# Minibinder variants against a PaiB family regulator

The target is a PaiB family negative transcriptional regulator from Pseudomonadota.

Target sequence: MLYTKPYFAPHADDEIFDVVGRVVMGTLITPHQQGVAISHPIFMADRKRNRLISHVAVGNDHAALIRRGMPSVAVLMDTGSYISSSWYPAAPMRDSAPTWNFIVVHFHGRPEVISAAATAKHLSDLVTHMEKDREKAWEMGELGPEGLERRLPNILGYELPIEKVESRFKLGQDERRRDMLAAEEKLRGEGKAELAQRMAQYRPEE

Starting binder sequence: GRSIVIDFSGGLANPVEVDYELGRFSITIRAKTLREVTAVLEKLAAIKRRYSPEQYEAALAELAAELRRQGARVTSRDHPN

Structure prediction before any mutation:
């Protein structure tokens, strides 16, 4: 169970799926009788069908657990940054402890293996997503007419129907406003403008 | 939305099949082989990358004409929702 508080909740479900598209590489965790299988696959989201879509190498020992549909957790984490108390106003006092601000989502479900054709579609979607902003983007067709077909037997495609979602959007919502405004300014000056923007977006109204 | 079926299967009982979403278009690809399915997937991915959603209908019409010349049956059906 993810440790969180009601004030760390996302503003909308869309933001949970935005985390998947932004982070892409997550962690798949599958407990079983002999221990815990852990892999770091990439994930795509299908919001309309409320599923994650992913793949692993067939040689990964995790693949057998996926084929069995063993209960699993997909973790997508945007690591954010350390928040230094040295950034806070000294007056009247700096009694807030330093922390990390970050975003994490846990998706619970039972994996379902998909066809080779659906796996090919997933890989095409992944390449399109990762290449969309690149100059002279690479296209999957550059593998040639047999290129993907030769590679697919080594790939186990699967979906994770989402049975439960847990999230922690820890962005300073529970901290003093003046402290977080000062931290946002420092983060922007240190190349962490995206985190500062999310902190501002989630700052409670007075 | 609009459903489009691209069918290279010649009516076989158990074709290779996959669904593809392109904006408001739901596209089903049916073929005899995985290679035929992936060739169409590559063309659809190219449309998705190259065009905006407002341009998809025209791009799909052009692709449909090309695929019909290659022997595919391409049919479409409008859905009011």
């Amino acid at each position: 169970m993810l440790y969180t508080k009601p004030y760390f909740a996302p503003h909308a479900d869309d933001e949970i799926f935005d985390v998947v598209g932004r982070v892409v590489m997550g962690t798949l965790i599958t407990p079983h009788q002999q221990g815990v299988a852990i892999s770091h696959p990439i994930f795509m989201a299908d919001r309309k069908r409320n599923r994650l879509i992913s793949h692993v190498a067939v040689g990964n020992d995790h693949a057998a657990l996926i084929r069995r549909g063993m209960p699993s957790v997909a973790v997508l984490m945007d690591t954010g940054s350390y928040i230094s108390s040295s950034w806070y106003p000294a007056a009247p006092m700096r009694d807030s402890a330093p922390t990390w601000n970050f975003i994490v989502v846990h998706f619970h479900g039972r994996p379902e293996v998909i066809s080779a054709a659906a796996t090919a579609k997933h890989l095409s979607d992944l390449v399109t997503h990762m290449e969309k902003d690149r100059e002279k983007a690479w296209e999957m067709g550059e593998l040639g007419p047999e290129g993907l077909e030769r590679r697919l037997p080594n790939i186990l495609g699967y979906e994770l129907p989402i049975e439960k979602v847990e999230s922690r959007f820890k962005l300073g919502q529970d901290e003093r406003r003046r402290d977080m405004l000062a931290a946002e300014e420092k983060l922007r000056g240190e190349g962490k403008a995206e985190l500062a923007q999310r902190m501002a977006q989630y700052r409670p109204e007075e | 939305g609009r459903s489009i079926v691209i069918d290279f299967s010649g009516g076989l009982a158990n074709p290779v099949e996959v669904d593809y979403e392109l904006g408001r278009f739901s596209i089903t690809i049916r073929a005899k082989t995985l290679r035929e399915v992936t060739a169409v997937l590559e063309k659809l991915a190219a449309i998705k990358r190259r065009y905006s959603p407002e341009q998809y209908e025209a791009a799909l019409a052009e692709l449909a004409a090309e695929l019909r010349r290659q022997g595919a049956r391409v049919t479409s059906r409008d859905h009011p929702n």

All structures and binding changes here are computed rather than measured, and reflect how a structure prediction model judges each variant's interface.

## 1. E17D and D19L

Together, the binder replacements E17D and D19L lower predicted affinity sharply. Both sit on strand 2, where E17 originally grazes the target's A117 and D19 grazes its K121. The variant cannot be placed reliably on the target. Such light contacts do not explain so large a loss, and neither replacement can be blamed alone. The starting design is kept.

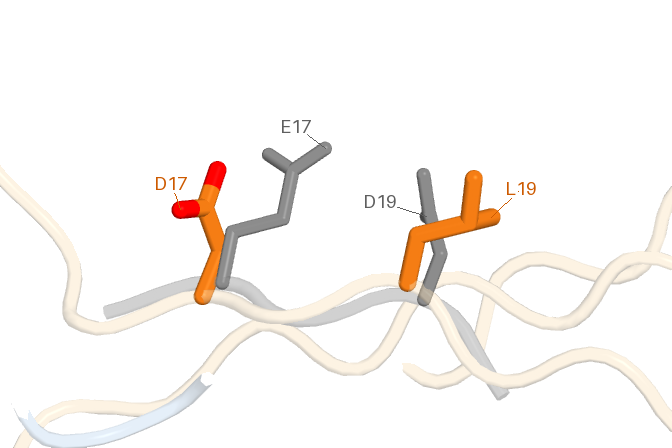
E17D and D19L, with old side chains gray and new ones orange; target residues, blue in the close-ups, are too distant to appear here. Here and below, any dashes link polar atoms that lie close in one sampled model; the discussion ignores those that don't recur across predictions.

## 2. E42F

E42F, on binder helix 1, is expected to help. The glutamate rests only against the target's G141, whereas phenylalanine also reaches M140 and L148. Glycine leaves room for a ring to approach, and the nearby methionine and leucine offer nonpolar surface, which probably explains the gain. The binder's R50 also picks up a salt bridge to the target's E139. This variant becomes the best design so far.

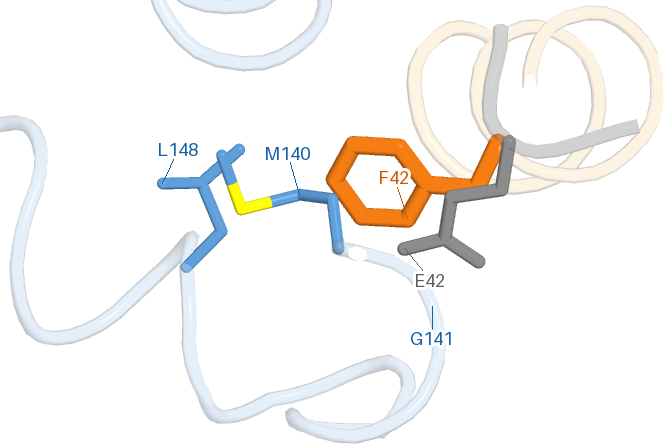
E42F beside target residues M140, G141 and L148.

## 3. V18D

With V18D, predicted affinity is far lower than for the best design so far. Valine on strand 2 lies against the target's A117 and K121, and with aspartate there is no dependable bound arrangement. A nearby lysine might seem to invite an acid, but much of a lysine side chain is hydrocarbon, and burying a charge against it and an alanine is probably costly. V18 stays.

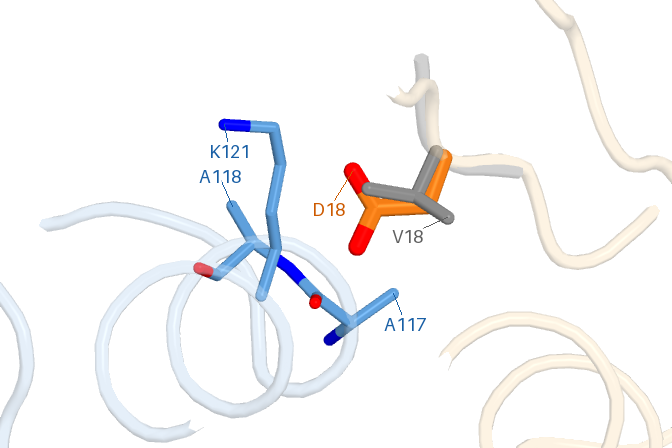
V18D, overlaid on the earlier design's pose, with target residues A117, A118 and K121.

## 4. Y20W

The replacement Y20W is expected to hurt badly. Tyrosine, also on strand 2, leans on the target's K121, while the tryptophan variant has no clear placement. Both residues are aromatic, but the larger double ring may not fit where tyrosine does. Staying within a chemical class does not guarantee the same packing, and Y20 is retained.

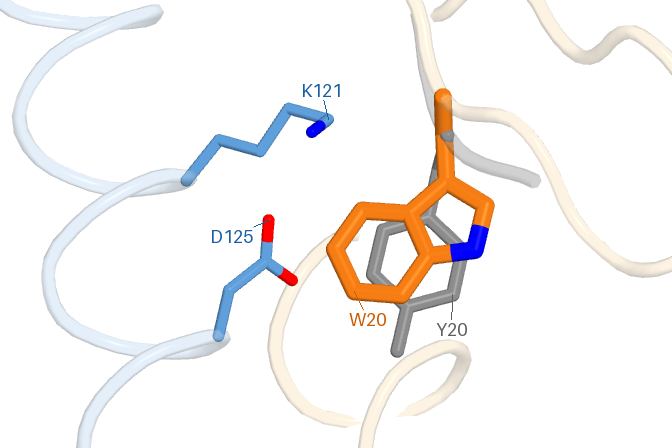
Y20W near the target's K121 and D125.

## 5. R35N

Predicted affinity falls steeply with R35N. From helix 1, arginine contacts the target's P145 and E146 and forms salt bridges with E146 and E149. With asparagine, the binder's position becomes uncertain. This acidic patch seems to call for a long, positively charged side chain, and asparagine offers neither reach nor charge. R35 is kept.

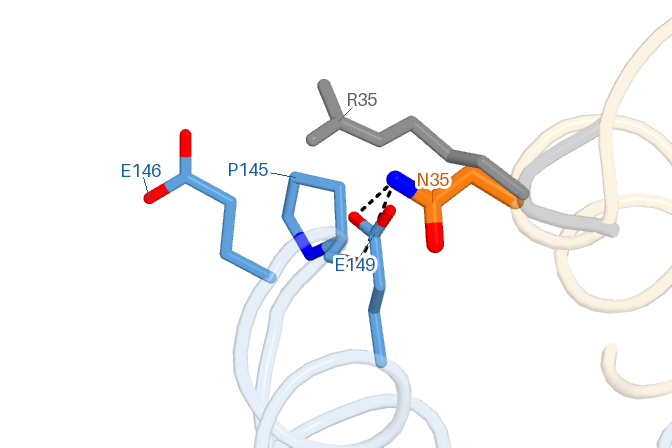
R35N with target residues P145, E146 and E149.

## 6. Q70R

Q70R leaves predicted affinity about the same. The position is on binder helix 2, and neither glutamine nor arginine makes lasting contact with the target, so the added charge presumably has no partner there. The replacement is not carried forward.

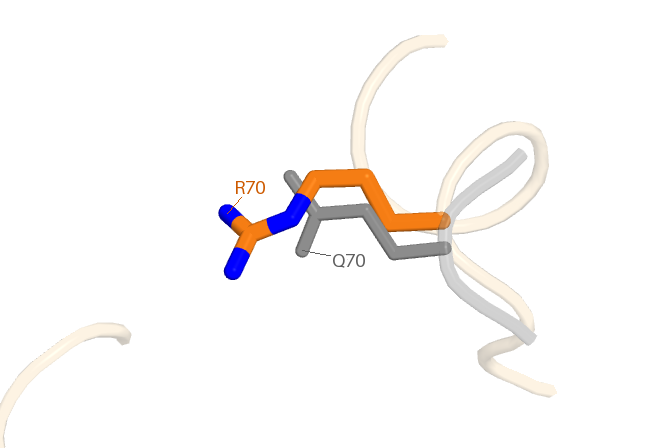
Q70R, with no target residue near enough to draw.

## 7. F42T

F42T is expected to hurt binding. Threonine still meets the target's G141 but gives up the ring's contacts with M140 and L148, leaving the same reach as the original glutamate. This supports the idea that covering those nonpolar side chains is what makes phenylalanine useful. F42 remains.

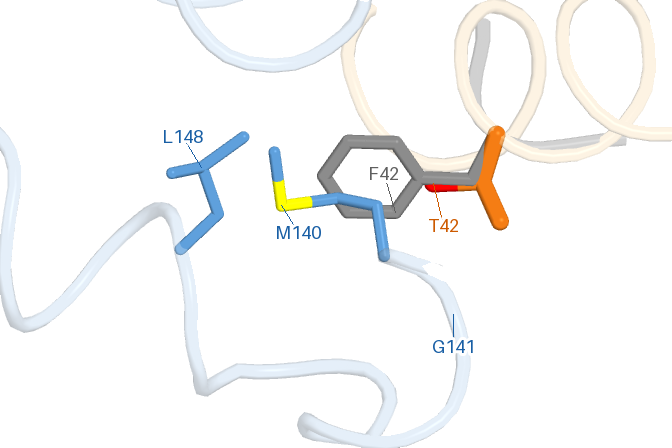
F42T alongside M140, G141 and L148 of the target.

## 8. F42R

For F42R, predicted affinity is much lower. The ring's packing against the target's M140, G141 and L148 gives way to a complex too uncertain to interpret. Arginine is large, so size alone appears insufficient, and its charged tip is probably a poor match for this nonpolar patch. Phenylalanine is again kept.

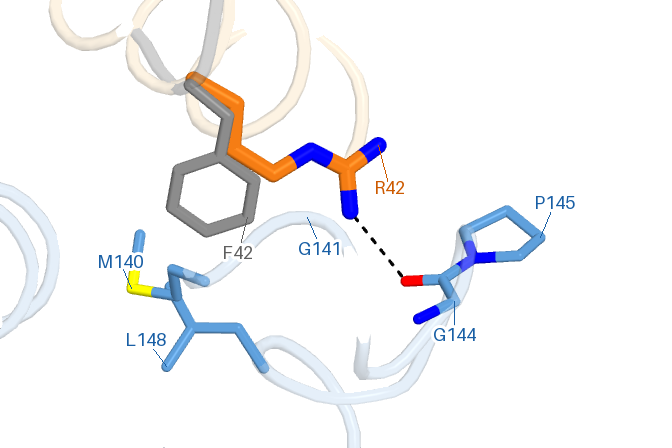
F42R with target residues M140, G141, G144, P145 and L148.

## 9. R49N

R49N, on helix 1, is expected to make little difference. In the best design so far, arginine rests against the target's E139. Asparagine contacts both E139 and T128 and hydrogen bonds to each. Polar groups give up bonds to water when they pair, which may be why the new hydrogen bonds bring no net benefit. The design keeps R49.

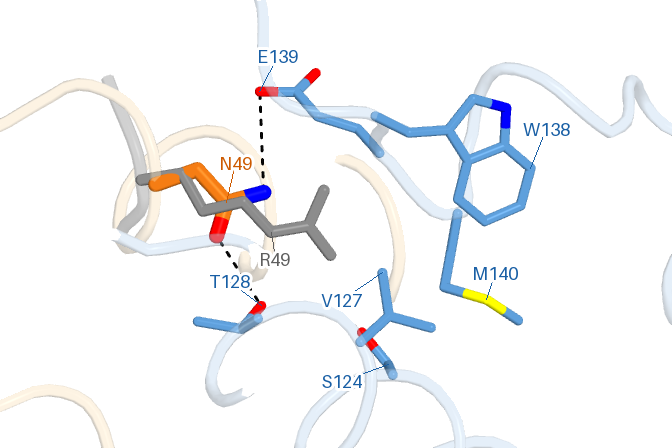
R49N among the target's S124, V127, T128, W138, E139 and M140.

## 10. V74I

Predicted affinity is essentially unchanged by V74I. This strand 4 position has no consistent contact with the target as either valine or isoleucine, so the extra carbon has no evident role in binding. V74 stays.

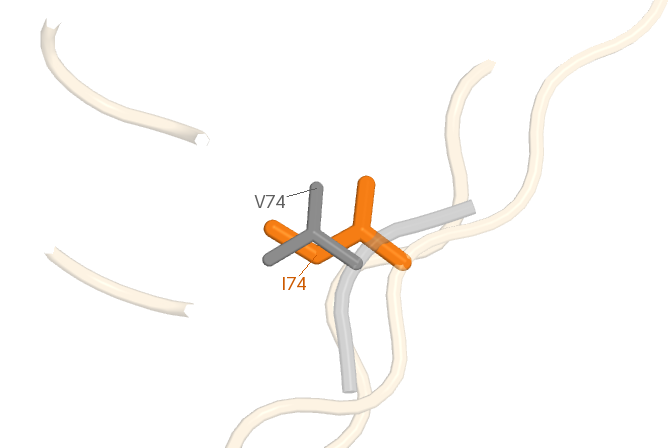
V74I, with no target residue within drawing distance.

## 11. E17V and T38L

Combining E17V with T38L raises predicted affinity. On strand 2, E17 only brushes the target's A117, and valine similarly skims S115 and A117. On helix 1, T38 scarcely reaches the target's A120 and L148, whereas leucine settles against P145, L148 and E149. The binder's L34 also gains contact with the target's E149, and F42 with its G144 and P145.

Fuller nonpolar packing along helix 1 is a plausible cause, although the pairing prevents crediting either replacement alone. Both join E42F in the best design so far.

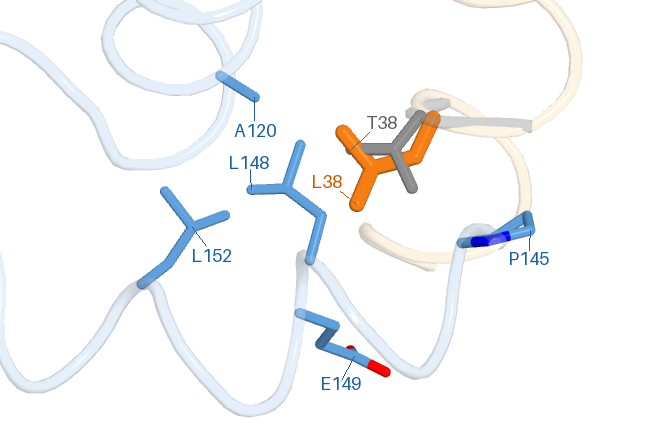
T38L with target residues A120, P145, L148, E149 and L152.

## 12. L34M

L34M is expected to hurt. Leucine on helix 1 sits against the target's A116, A117 and E149, and methionine keeps those neighbours while adding L152. The contacts therefore do not explain the loss. Possibly the more flexible methionine costs more to hold in place than branched leucine. L34 is retained.

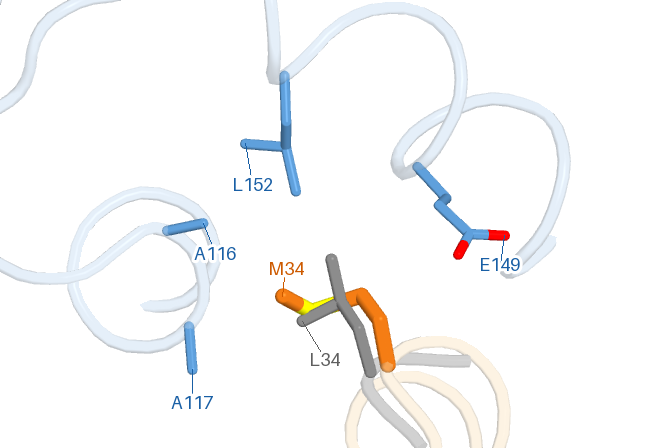
L34M beside the target's A116, A117, E149 and L152.

## 13. F42D

With F42D, predicted affinity drops a long way. Phenylalanine now spans the target's M140, G141, G144, P145 and L148, while aspartate merely grazes G141. The binder's R35 and L38 lose the target's P145, and L34 loses its E149.

New interactions, between binder L38 and target L152 and a salt bridge from binder K48 to target D125, do not compensate. A short, charged side chain probably leaves the nonpolar patch uncovered, and F42 stays.

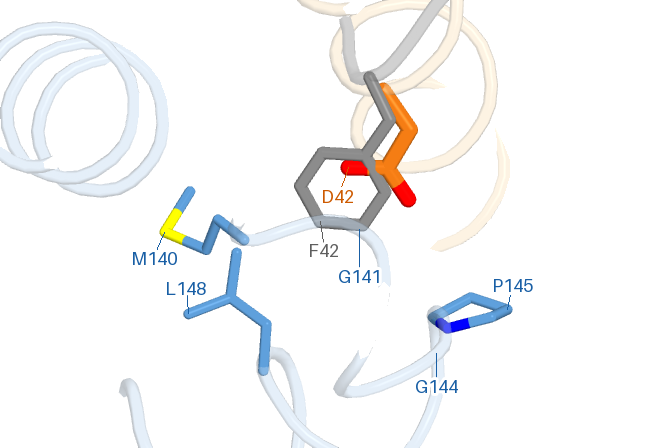
F42D near M140, G141, G144, P145 and L148 of the target.

## 14. L38I

L38I is expected to help. Isoleucine preserves leucine's contacts with the target's P145, L148 and E149 and adds A120. Nearby, binder L34 now reaches target L152, and binder A39 meets target P145. Leucine and isoleucine are the same size, so the advantage likely comes from shape, with branching nearer the backbone fitting this space better. I38 joins V17 and F42 in the best design so far.

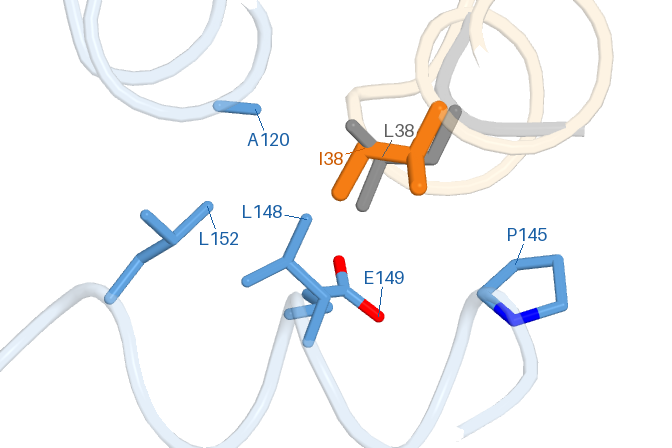
L38I among target residues A120, P145, L148, E149 and L152.

## 15. I38Y

Predicted affinity is far lower with I38Y. Isoleucine nestles among the target's A120, P145, L148 and E149, but the tyrosine variant finds no convincing bound position. The site appears to have limited room: threonine underfills it, leucine and isoleucine fit, and a long ring with a polar tip is probably too much. I38 is kept.

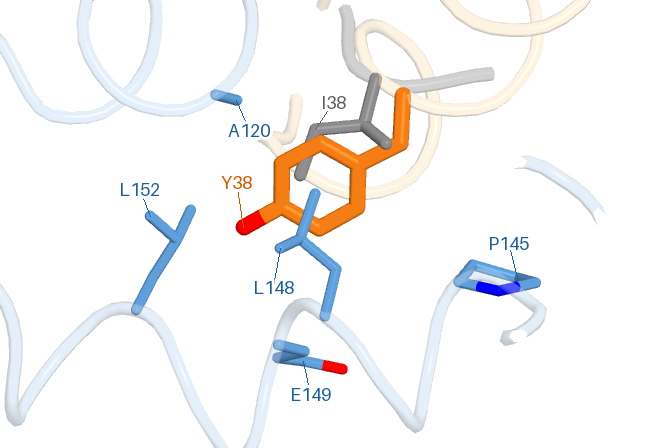
I38Y with the target's A120, P145, L148, E149 and L152.

## 16. E21L

E21L, on strand 2, lowers predicted affinity. Glutamate lies just within reach of the target's K48 and K121. Leucine presses against that K48, while the binder's L34 loses the target's L152. An acid near these lysines may provide useful attraction even without a salt bridge, which leucine cannot supply. E21 remains.

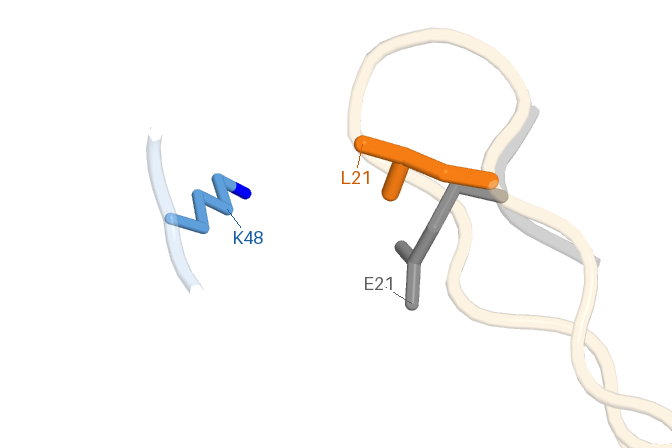
E21L next to target residue K48.

## 17. L34S and A46L

The pair L34S and A46L, both on helix 1, is expected to hurt severely. Beforehand, L34 contacts the target's A116, A117, E149 and L152, and A46 has no regular partner on the target. Afterwards, the binder cannot be positioned with confidence. Small, polar serine may forfeit leucine's packing, but the added bulk at position 46 could also contribute. Neither replacement is kept.

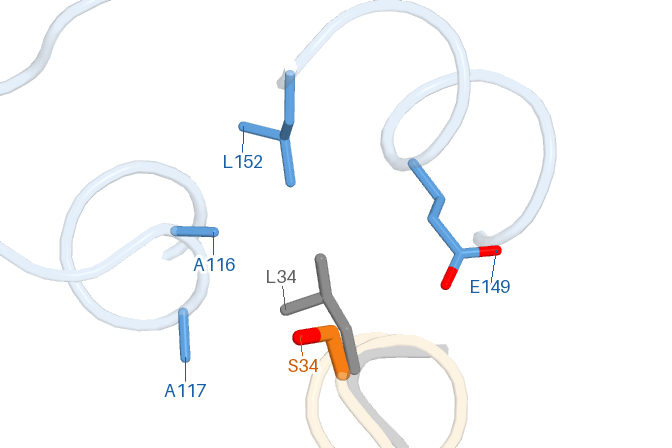
L34S with target residues A116, A117, E149 and L152.

## 18. L34R and R35K

Making L34R and R35K together gives much lower predicted affinity. At position 34, arginine still lies against the target's A116 and A117, but exchanges packing with E149 and L152 for a salt bridge to E149. At position 35, lysine keeps only the bridge to the target's E146, losing the one to E149 and the packing along P145, E146 and E149. The binder's I38 also loses E149.

The new charge pair apparently cannot replace what is lost, though each replacement's share is unknown. L34 and R35 both stay.

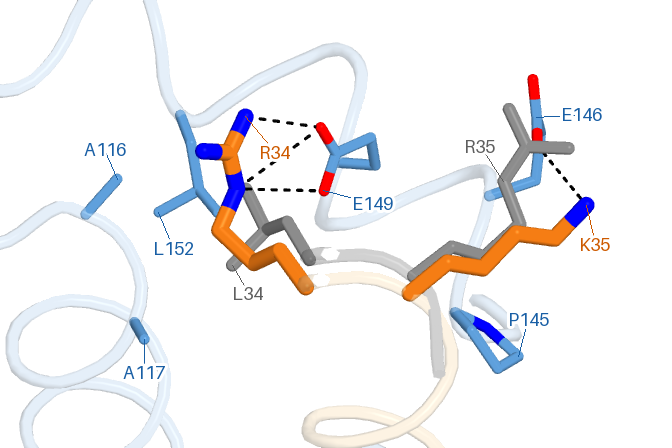
L34R and R35K with the target's A116, A117, P145, E146, E149 and L152.

## The best design and what this target wants

The best design overall is variant 14, which differs from the start by E17V, T38I and E42F. Its predicted affinity is far higher than the starting design's, and its interface is modelled with confidence.

Final binder sequence: GRSIVIDFSGGLANPVVVDYELGRFSITIRAKTLREVIAVLFKLAAIKRRYSPEQYEAALAELAAELRRQGARVTSRDHPN

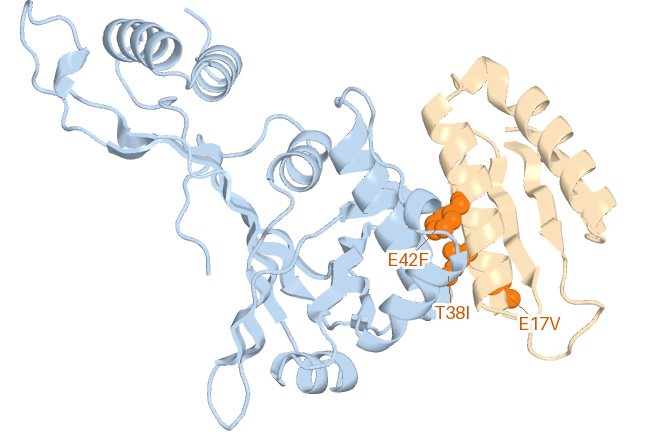
The whole final complex, with the target pale blue, the binder pale orange and the side chains that differ from the start as orange spheres.

The predictions favor a closely fitted nonpolar face on binder helix 1. Position 42 does best with phenylalanine over the target's M140, G141 and L148, position 38 with isoleucine between its A120 and P145, and position 34 with leucine against its A116, A117 and L152. The binder's A39 and L41 complete this face, though neither is varied here.

Positive charges border that packing. Binder R35 bridges to the target's E146 and E149, and arginine is the preferred residue there. Binder R49 and R50 pair with the target's E139, although asparagine serves about as well at 49. On strand 2, the predictions favor V18 and Y20 against the target's K121, with glutamate retained at 21.

They disfavor charged residues or threonine at 42, tyrosine at 38, methionine at 34, aspartate at 18 and tryptophan at 20. The replacements away from the interface, at 70 and 74, make little difference. Extra contacts alone do not ensure higher predicted affinity, and each side chain's shape and polarity appear to matter more.